The site on this bacterial DUF3168 domain-containing protein is built mostly from loops. It mixes exposed backbone and charged side chains with small nonpolar patches of proline, alanine and tyrosine. A binder has to cover those patches while making up for the hydrogen bonds that the polar groups lose when water is displaced.

Target sequence: MADALESVLDAIATLQGTVSTPSGEKALTHAYDELPESLATYPCFVNVLREEDNFAYQSGARQRSSVTIDMYLCWQPGSGTYADSSRRVWRKAVLDKFGANSSFSGTAITSAIERIAYDEPLRLSETRSYPGIKFELRVTMLASTVELAV

The starting design is a helical minibinder of 90 residues: SKEEKYDKFMDKFHDRLSEEKADELNDLIFDYLEKVAEEKGEEYEYIDDVVYDMSDEEMEELDEIREKHYKKEFGEEFDKELEKFKKENQ

A model of the two together, with the target as the first chain:
Amino acid sequence: MADALESVLDAIATLQGTVSTPSGEKALTHAYDELPESLATYPCFVNVLREEDNFAYQSGARQRSSVTIDMYLCWQPGSGTYADSSRRVWRKAVLDKFGANSSFSGTAITSAIERIAYDEPLRLSETRSYPGIKFELRVTMLASTVELAV
Amino acid sequence: SKEEKYDKFMDKFHDRLSEEKADELNDLIFDYLEKVAEEKGEEYEYIDDVVYDMSDEEMEELDEIREKHYKKEFGEEFDKELEKFKKENQ
Repeated sequence: MADALESVLDAIATLQGTVSTPSGEKALTHAYDELPESLATYPCFVNVLREEDNFAYQSGARQRSSVTIDMYLCWQPGSGTYADSSRRVWRKAVLDKFGANSSFSGTAITSAIERIAYDEPLRLSETRSYPGIKFELRVTMLASTVELAV
Repeated sequence: SKEEKYDKFMDKFHDRLSEEKADELNDLIFDYLEKVAEEKGEEYEYIDDVVYDMSDEEMEELDEIREKHYKKEFGEEFDKELEKFKKENQ
């Protein structure tokens, strides 16, 4: 049985690749489902698992879990002015695509972008941060049933 | 704005860099941002935020860093296109 979290992460990156490129903008170059050492091309998505909650088992039923994933849409360092205009049009495109596909074609029960931040750029280290947009995505999924203590 | 058009112009050349050469440019940019932060005596949680405190002269130096890198990698083609861009956009 495929791990539900891995399937959700794959689905997020796949969905990001289908976001319609806004008029006058450059198409997404990559969607990372893990932190890279550095970013070479832009714009790109970087997805960071931030939190996971699990429900307690009750009589062996499948449990639900909720994950929070920070989706960072990133631009080149030092491009703050460019990123401001681009951020607004990409905001709409991302919200539209994710709003229309909240179940990831059945990979998840549901999802929602619950917060958008413009002042929380991706930080890979003390000396590397990338301007962009942070979308806080909450995903509810069915976890695989785990055998209870016998 | 003129800066948005300039950044989009540069982006065309950035896309043609190899990953190694793009990383080199990013390192040069980050080094400059750290230098500016140190000169201002300010601490930034996100080093890229220093851009919002940079003077026009500092922004011009950052632009020169990018232009120098693209000139090194693309030679006369870059120079010609940059001159055309500047002429069309003042």

All structures and outcomes here come from a structural model, so they are plausible predictions that no measurement has confirmed. Each step edits the baseline, meaning the best binder so far.

## Step 1: position 46

Serine in place of Tyr46 is expected to reduce affinity. From a binder loop, the tyrosine lies against target Pro121, Arg123 and Ser129. Serine hydrogen-bonds to that Ser129 but gives up the packing, and binder Ile47 loses its backbone bond to the same residue. The ring probably helps seat this stretch, and it stays.

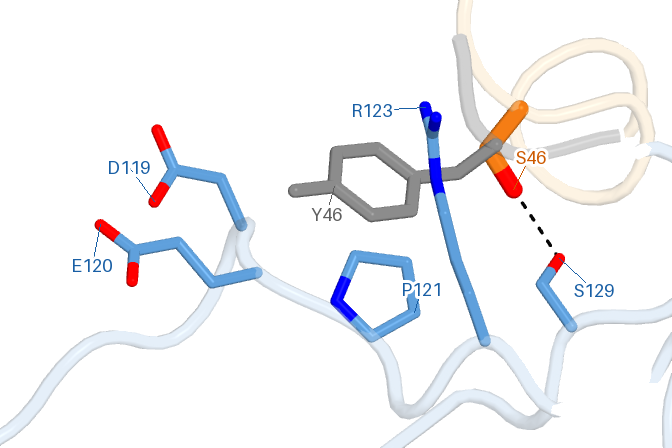
Serine in place of Tyr46, with the old side chain gray, the new one orange, and target residues including Pro121, Arg123 and Ser129 blue. The close-ups each come from a single predicted structure, whose polar contacts are dashed; a bond that most other predictions lack is treated as absent in the text.

## Step 2: positions 11 and 22

With arginine in place of Asp11 and tyrosine in place of Ala22, computed binding goes down sharply. In the baseline, Asp11 on helix 1 only grazes target Lys26 and Tyr82, while Ala22 on helix 2 rests on target Ala40. The variant cannot be placed reliably, so crowding by the tyrosine is only a guess.

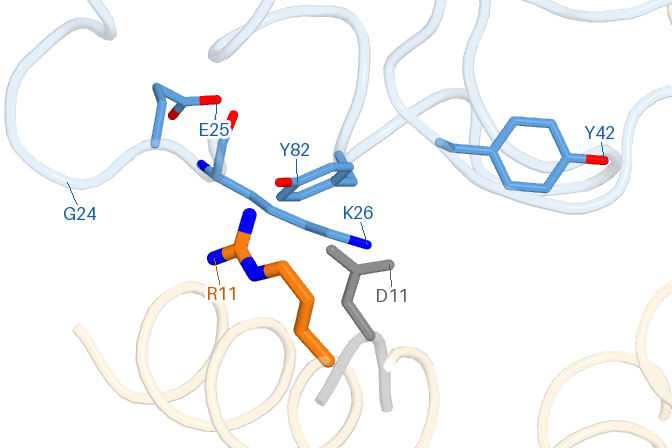
Arginine in place of Asp11, overlaid on the earlier design's pose near target Glu25, Lys26 and Tyr82.

## Step 3: positions 46 and 48

Glycine in place of Tyr46, with phenylalanine in place of Asp48, is predicted to destabilize the complex greatly. Asp48, on binder helix 3, fits against target Pro77 and Pro131, bonds to the backbone of target Gly78, and uses its own backbone to hold target Ser129. No dependable binding mode emerges. Lost tyrosine packing and added bulk at 48 could both contribute.

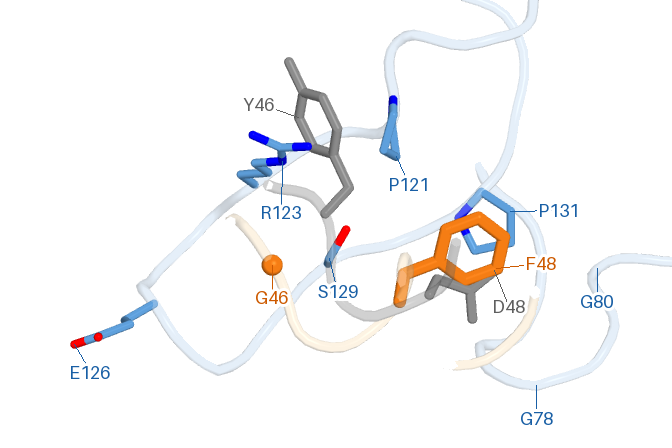
Glycine in place of Tyr46 and phenylalanine in place of Asp48, with target Gly78, Pro121, Ser129 and Pro131.

## Step 4: positions 4 and 22

The predicted effect of leucine in place of Glu4 and tryptophan in place of Ala22 is negative. Leucine cannot make the hydrogen bond that Glu4, on helix 1, offers target Ser85, and tryptophan may be too large beside target Ala40. The variant's pose is uncertain, and neither edit can be singled out.

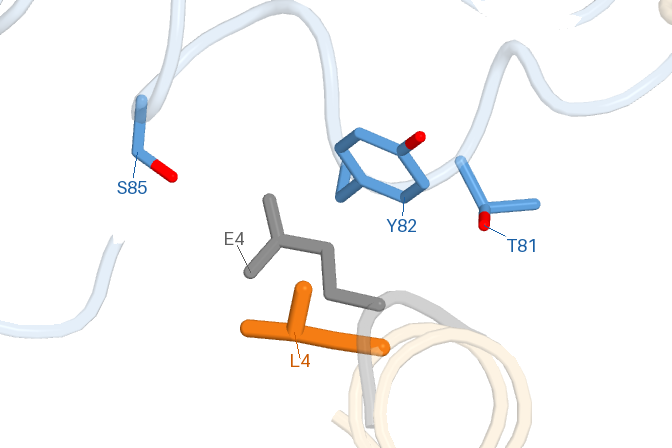
Leucine in place of Glu4, near target Thr81, Tyr82 and Ser85.

## Step 5: positions 4 and 19

Alanine in place of Glu4 and aspartate in place of Glu19 leave computed binding about level. Alanine drops the bond to target Ser85 and just brushes target Tyr82, while position 19 on helix 2 still touches target Ala40. Binder Tyr52 gains a bond to the backbone of target Gly80. The lost bond may be minor or offset, and the starting design remains the baseline.

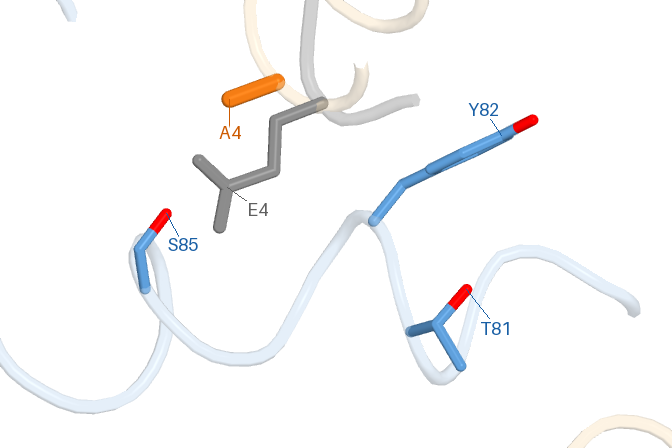
Alanine in place of Glu4, beside target Thr81, Tyr82 and Ser85.

## Step 6: position 29

With lysine in place of Ile29, the design is predicted to bind worse. This helix 2 position keeps touching target Pro77 and adds hydrogen bonds to its backbone and to target Gln76. However, binder Glu4, Asp7 and Asp15 all lose contacts, suggesting that accommodating lysine disturbs helix 1.

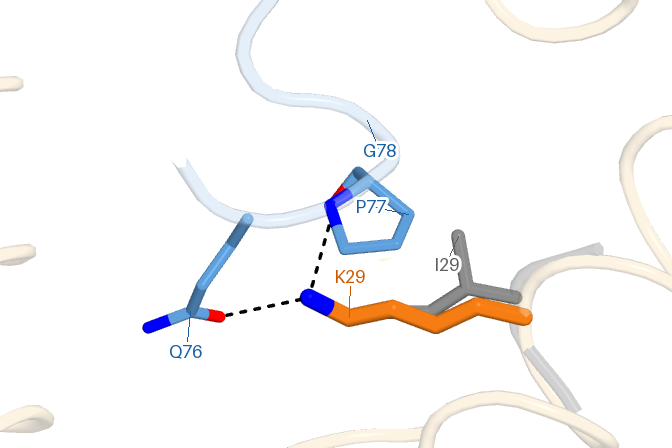
Lysine in place of Ile29, with target Gln76, Pro77 and Gly78.

## Step 7: position 14

Asparagine in place of His14 is expected to enhance affinity. The smaller helix 1 side chain keeps the hydrogen bond to the backbone of target Ala40 but no longer leans on target Tyr42. Binder Tyr70 gains a bond to target Gln76, while binder Asp15 and Glu19 lose some packing. A compact amide may satisfy the backbone more comfortably than a ring. Asn14 enters the baseline.

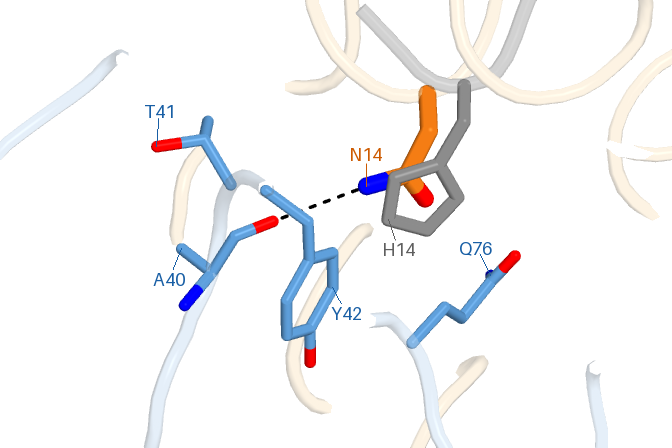
Asparagine in place of His14, with target Ala40, Tyr42 and Gln76.

## Step 8: position 8

Phenylalanine in place of Lys8 makes little predicted difference. On helix 1, lysine bonds to the backbone of target Gly24 and forms a salt bridge with target Glu25. The ring instead lies along target Glu25 and Lys26, apparently an even trade. The baseline keeps lysine.

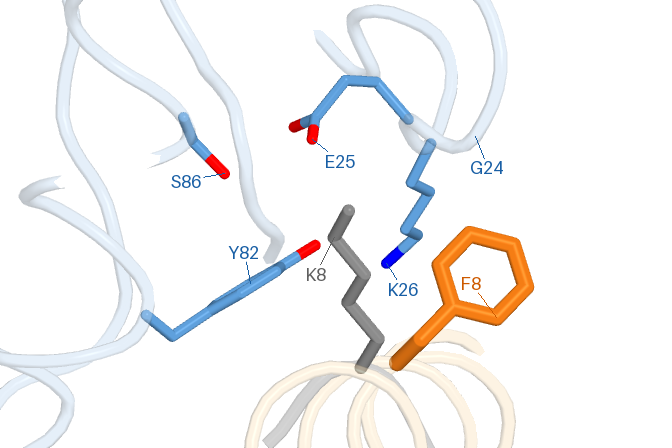
Phenylalanine in place of Lys8, near target Gly24, Glu25 and Lys26.

## Step 9: position 22

Lysine in place of Ala22 is predicted to destabilize the complex severely. It reaches target Thr41 as well as Ala40, but binder Asn14 and Tyr70 lose their hydrogen bonds to the target. This single edit suggests there is room only for a small side chain, consistent with the earlier tyrosine and tryptophan variants.

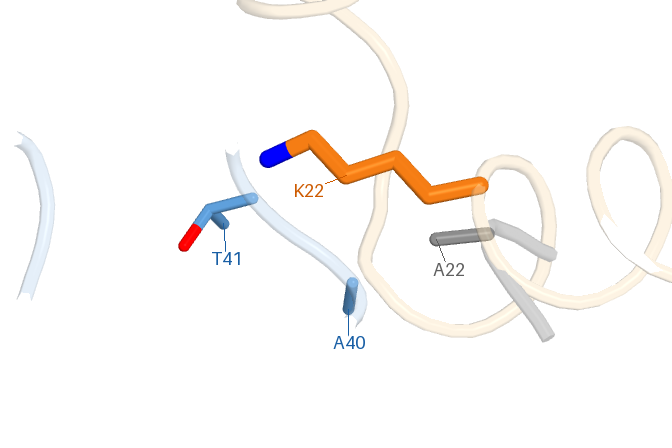
Lysine in place of Ala22, beside target Ala40 and Thr41.

## Step 10: positions 4 and 79

With lysine in place of Glu4 and serine in place of Asp79, computed binding goes up. In this baseline, Glu4 bonds to target Ser86 but sits near the like charge of target Glu25. Lysine turns that repulsion into a salt bridge. Position 79, on binder helix 5, has no lasting target contact either way, so the charge reversal is the likelier cause, though it is not isolated. Both edits carry forward.

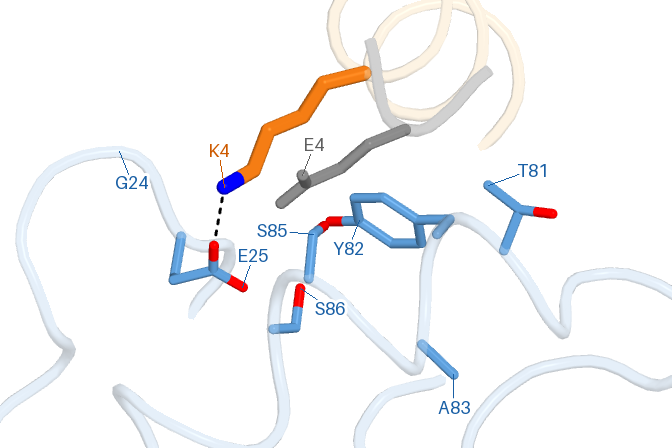
Lysine in place of Glu4, with target Glu25, Tyr82 and Ser86.

## Step 11: positions 14 and 46

Methionine in place of both Asn14 and Tyr46 has a strongly negative predicted effect. Met14 trades the bond to target Ala40 for contact with target Tyr42 and Gln76. Met46 touches target Asp119 and Pro121 but leaves Arg123 and Ser129, and binder Ile47 and Asp48 both lose their backbone bonds to that serine. Flexible nonpolar contacts seem a poor substitute for these hydrogen bonds.

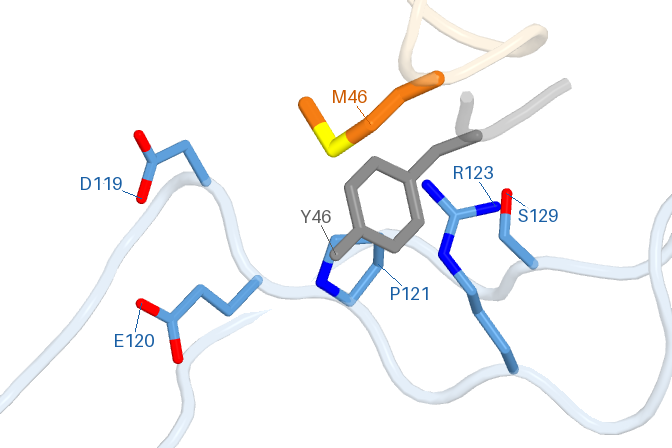
Methionine in place of Tyr46, with target Asp119, Pro121, Arg123 and Ser129.

## Step 12: position 7

Glutamate in place of Asp7 leaves expected affinity essentially unchanged. Either acid on helix 1 rests against target Tyr82, so the extra methylene appears to add nothing. Asp7 stays.

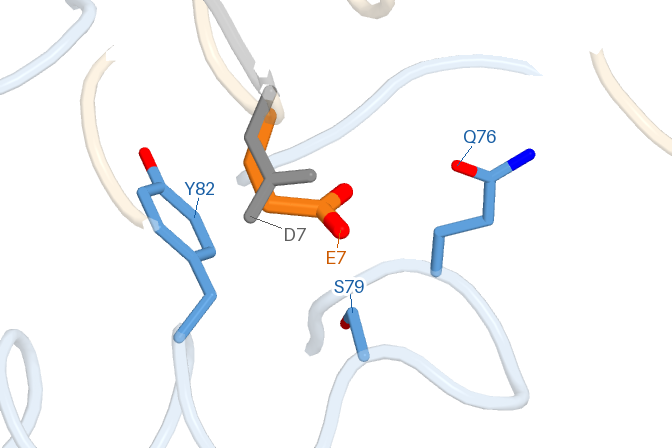
Glutamate in place of Asp7, near target Gln76, Ser79 and Tyr82.

## Step 13: positions 8 and 34

Phenylalanine in place of Lys8, together with asparagine in place of Glu34, is predicted to stabilize the complex. Phe8 covers target Gly24 and Glu25, replacing a lysine that now has a hydrogen bond but no salt bridge. Asn34, on helix 2, keeps contact with target Thr127 and adds a bond to its backbone. Binder Asn26 switches from target Tyr42 to Tyr130, and binder Glu45 and Tyr46 gain contacts with target Arg123 and Glu120, respectively.

The neutral result for Phe8 alone points toward Asn34, although the baseline has changed since then. Both edits are kept.

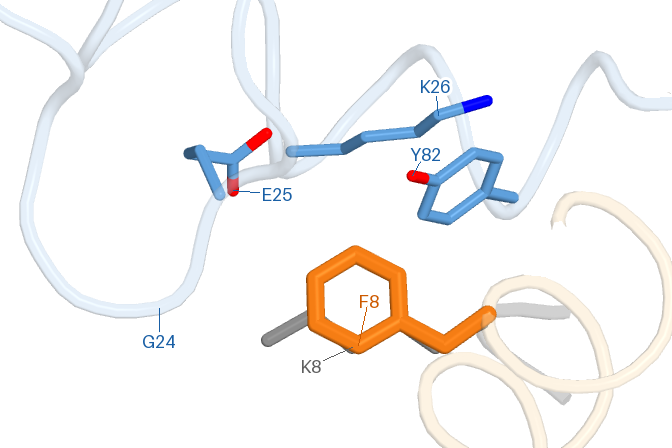
Phenylalanine in place of Lys8, with target Gly24, Glu25, Lys26 and Tyr82.

## Step 14: positions 34 and 54

Glutamate in place of Asn34 and phenylalanine in place of Met54 are expected to reduce affinity. The bond to the backbone of target Thr127 disappears, binder Asn26 returns to target Tyr42, and binder Tyr46 and Ile47 lose some packing. Loop position 54 has no stable target contact in either form. This supports a role for Asn34 without excluding a cost from Phe54.

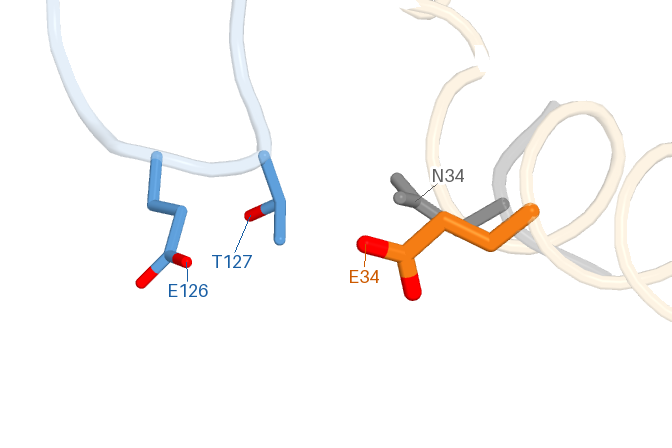
Glutamate in place of Asn34, beside target Glu126 and Thr127.

## Step 15: positions 15 and 46

With tyrosine in place of Asp15 and glutamine in place of Tyr46, the design is predicted to bind far worse. On helix 1, Tyr15 exchanges a salt bridge to target Lys26 for contacts with target Thr29, Thr41 and the Tyr42 backbone. Gln46 still touches target Pro121 and bonds to the backbone of target Tyr118, but binder Ile47 and Asp48 release target Ser129. That recurring loss suggests the missing ring matters, though the broken salt bridge may too.

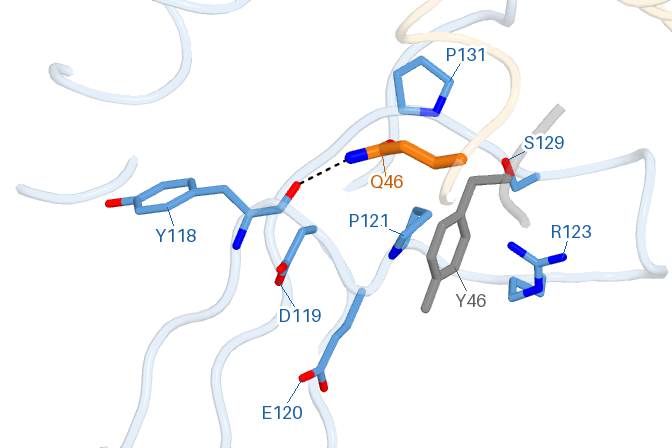
Glutamine in place of Tyr46, with target Tyr118, Pro121 and Ser129.

## Step 16: position 48

Valine in place of Asp48 is about neutral for computed binding. It gives up the hydrogen bond to target Gly78 but nestles among target Pro77, Pro121 and Pro131, retaining the backbone bond to target Ser129. Nonpolar packing plausibly makes up the difference. The baseline keeps aspartate.

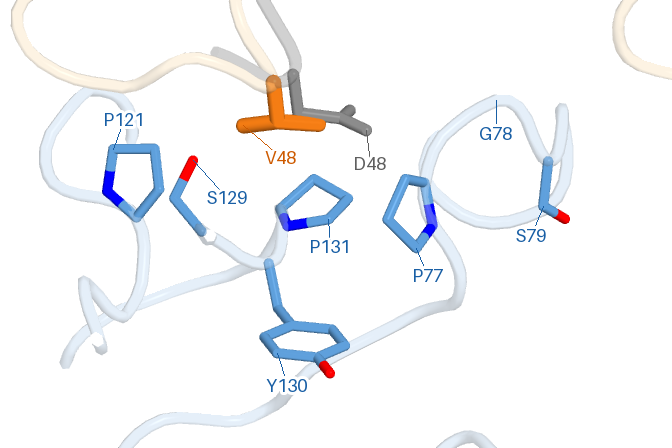
Valine in place of Asp48, with target Pro77, Pro121, Ser129 and Pro131.

## Step 17: position 4

Serine in place of Lys4 hardly moves predicted affinity. The salt bridge to target Glu25 goes, and serine only skims target Tyr82 and Ser85, while binder Asp11, Asn14 and Asn26 gain hydrogen bonds. The bridge seems dispensable or compensated for. Lys4 remains.

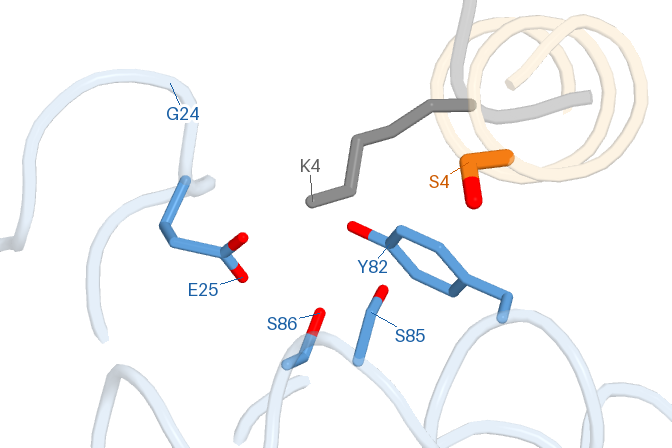
Serine in place of Lys4, near target Glu25, Tyr82 and Ser85.

## Step 18: position 48

Tryptophan in place of Asp48 sends computed binding steeply down. The model finds no trustworthy arrangement, so there are no new contacts to read. The space by target Pro77 and Pro131 probably admits aspartate or valine but not a large ring, which also fits the phenylalanine variant.

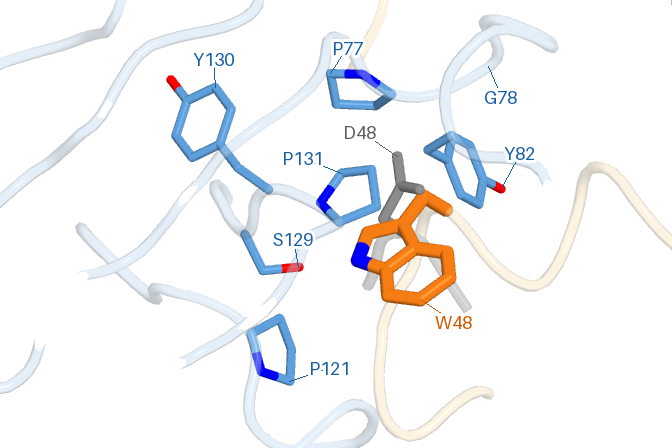
Tryptophan in place of Asp48, with target Pro77, Gly78, Ser129 and Pro131.

## What the target wants

The best design is the baseline from step 13: SKEKKYDFFMDKFNDRLSEEKADELNDLIFDYLNKVAEEKGEEYEYIDDVVYDMSDEEMEELDEIREKHYKKEFGEEFSKELEKFKKENQ

It carries lysine in place of Glu4, phenylalanine in place of Lys8, asparagine in place of His14 and of Glu34, and serine in place of Asp79. It is predicted to bind far better than the start, and its interface is modelled with confidence.

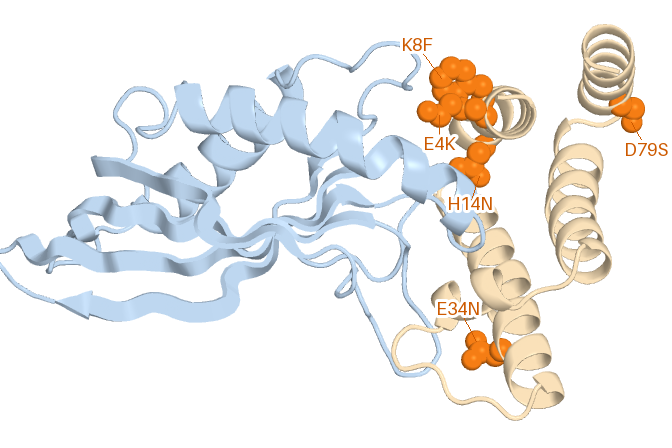
The final complex, with the target pale blue, the binder pale orange and the side chains that differ from the start as orange spheres.

The predictions favor tyrosine at binder position 46, lying against target Pro121 and Arg123, with the backbones of binder residues 47 and 48 bonded to target Ser129. They favor a compact side chain at binder position 48, alanine at 22 and nonpolar isoleucine at 29. Short amides at 14 and 34 appear to suit the exposed backbone of target Ala40 and Thr127. Binder Phe30 packs between target Pro77 and Tyr130, and binder acids pair with target Lys26 and Arg128, though these contacts are not tested in isolation.

Binder positions 4, 7 and 8 are more tolerant, with lysine or serine serving about equally at 4, near target Glu25. The predictions disfavor bulk at 22, large rings at 48, lysine at 29 and loss of the ring at 46, even where the replacement makes new contacts of its own.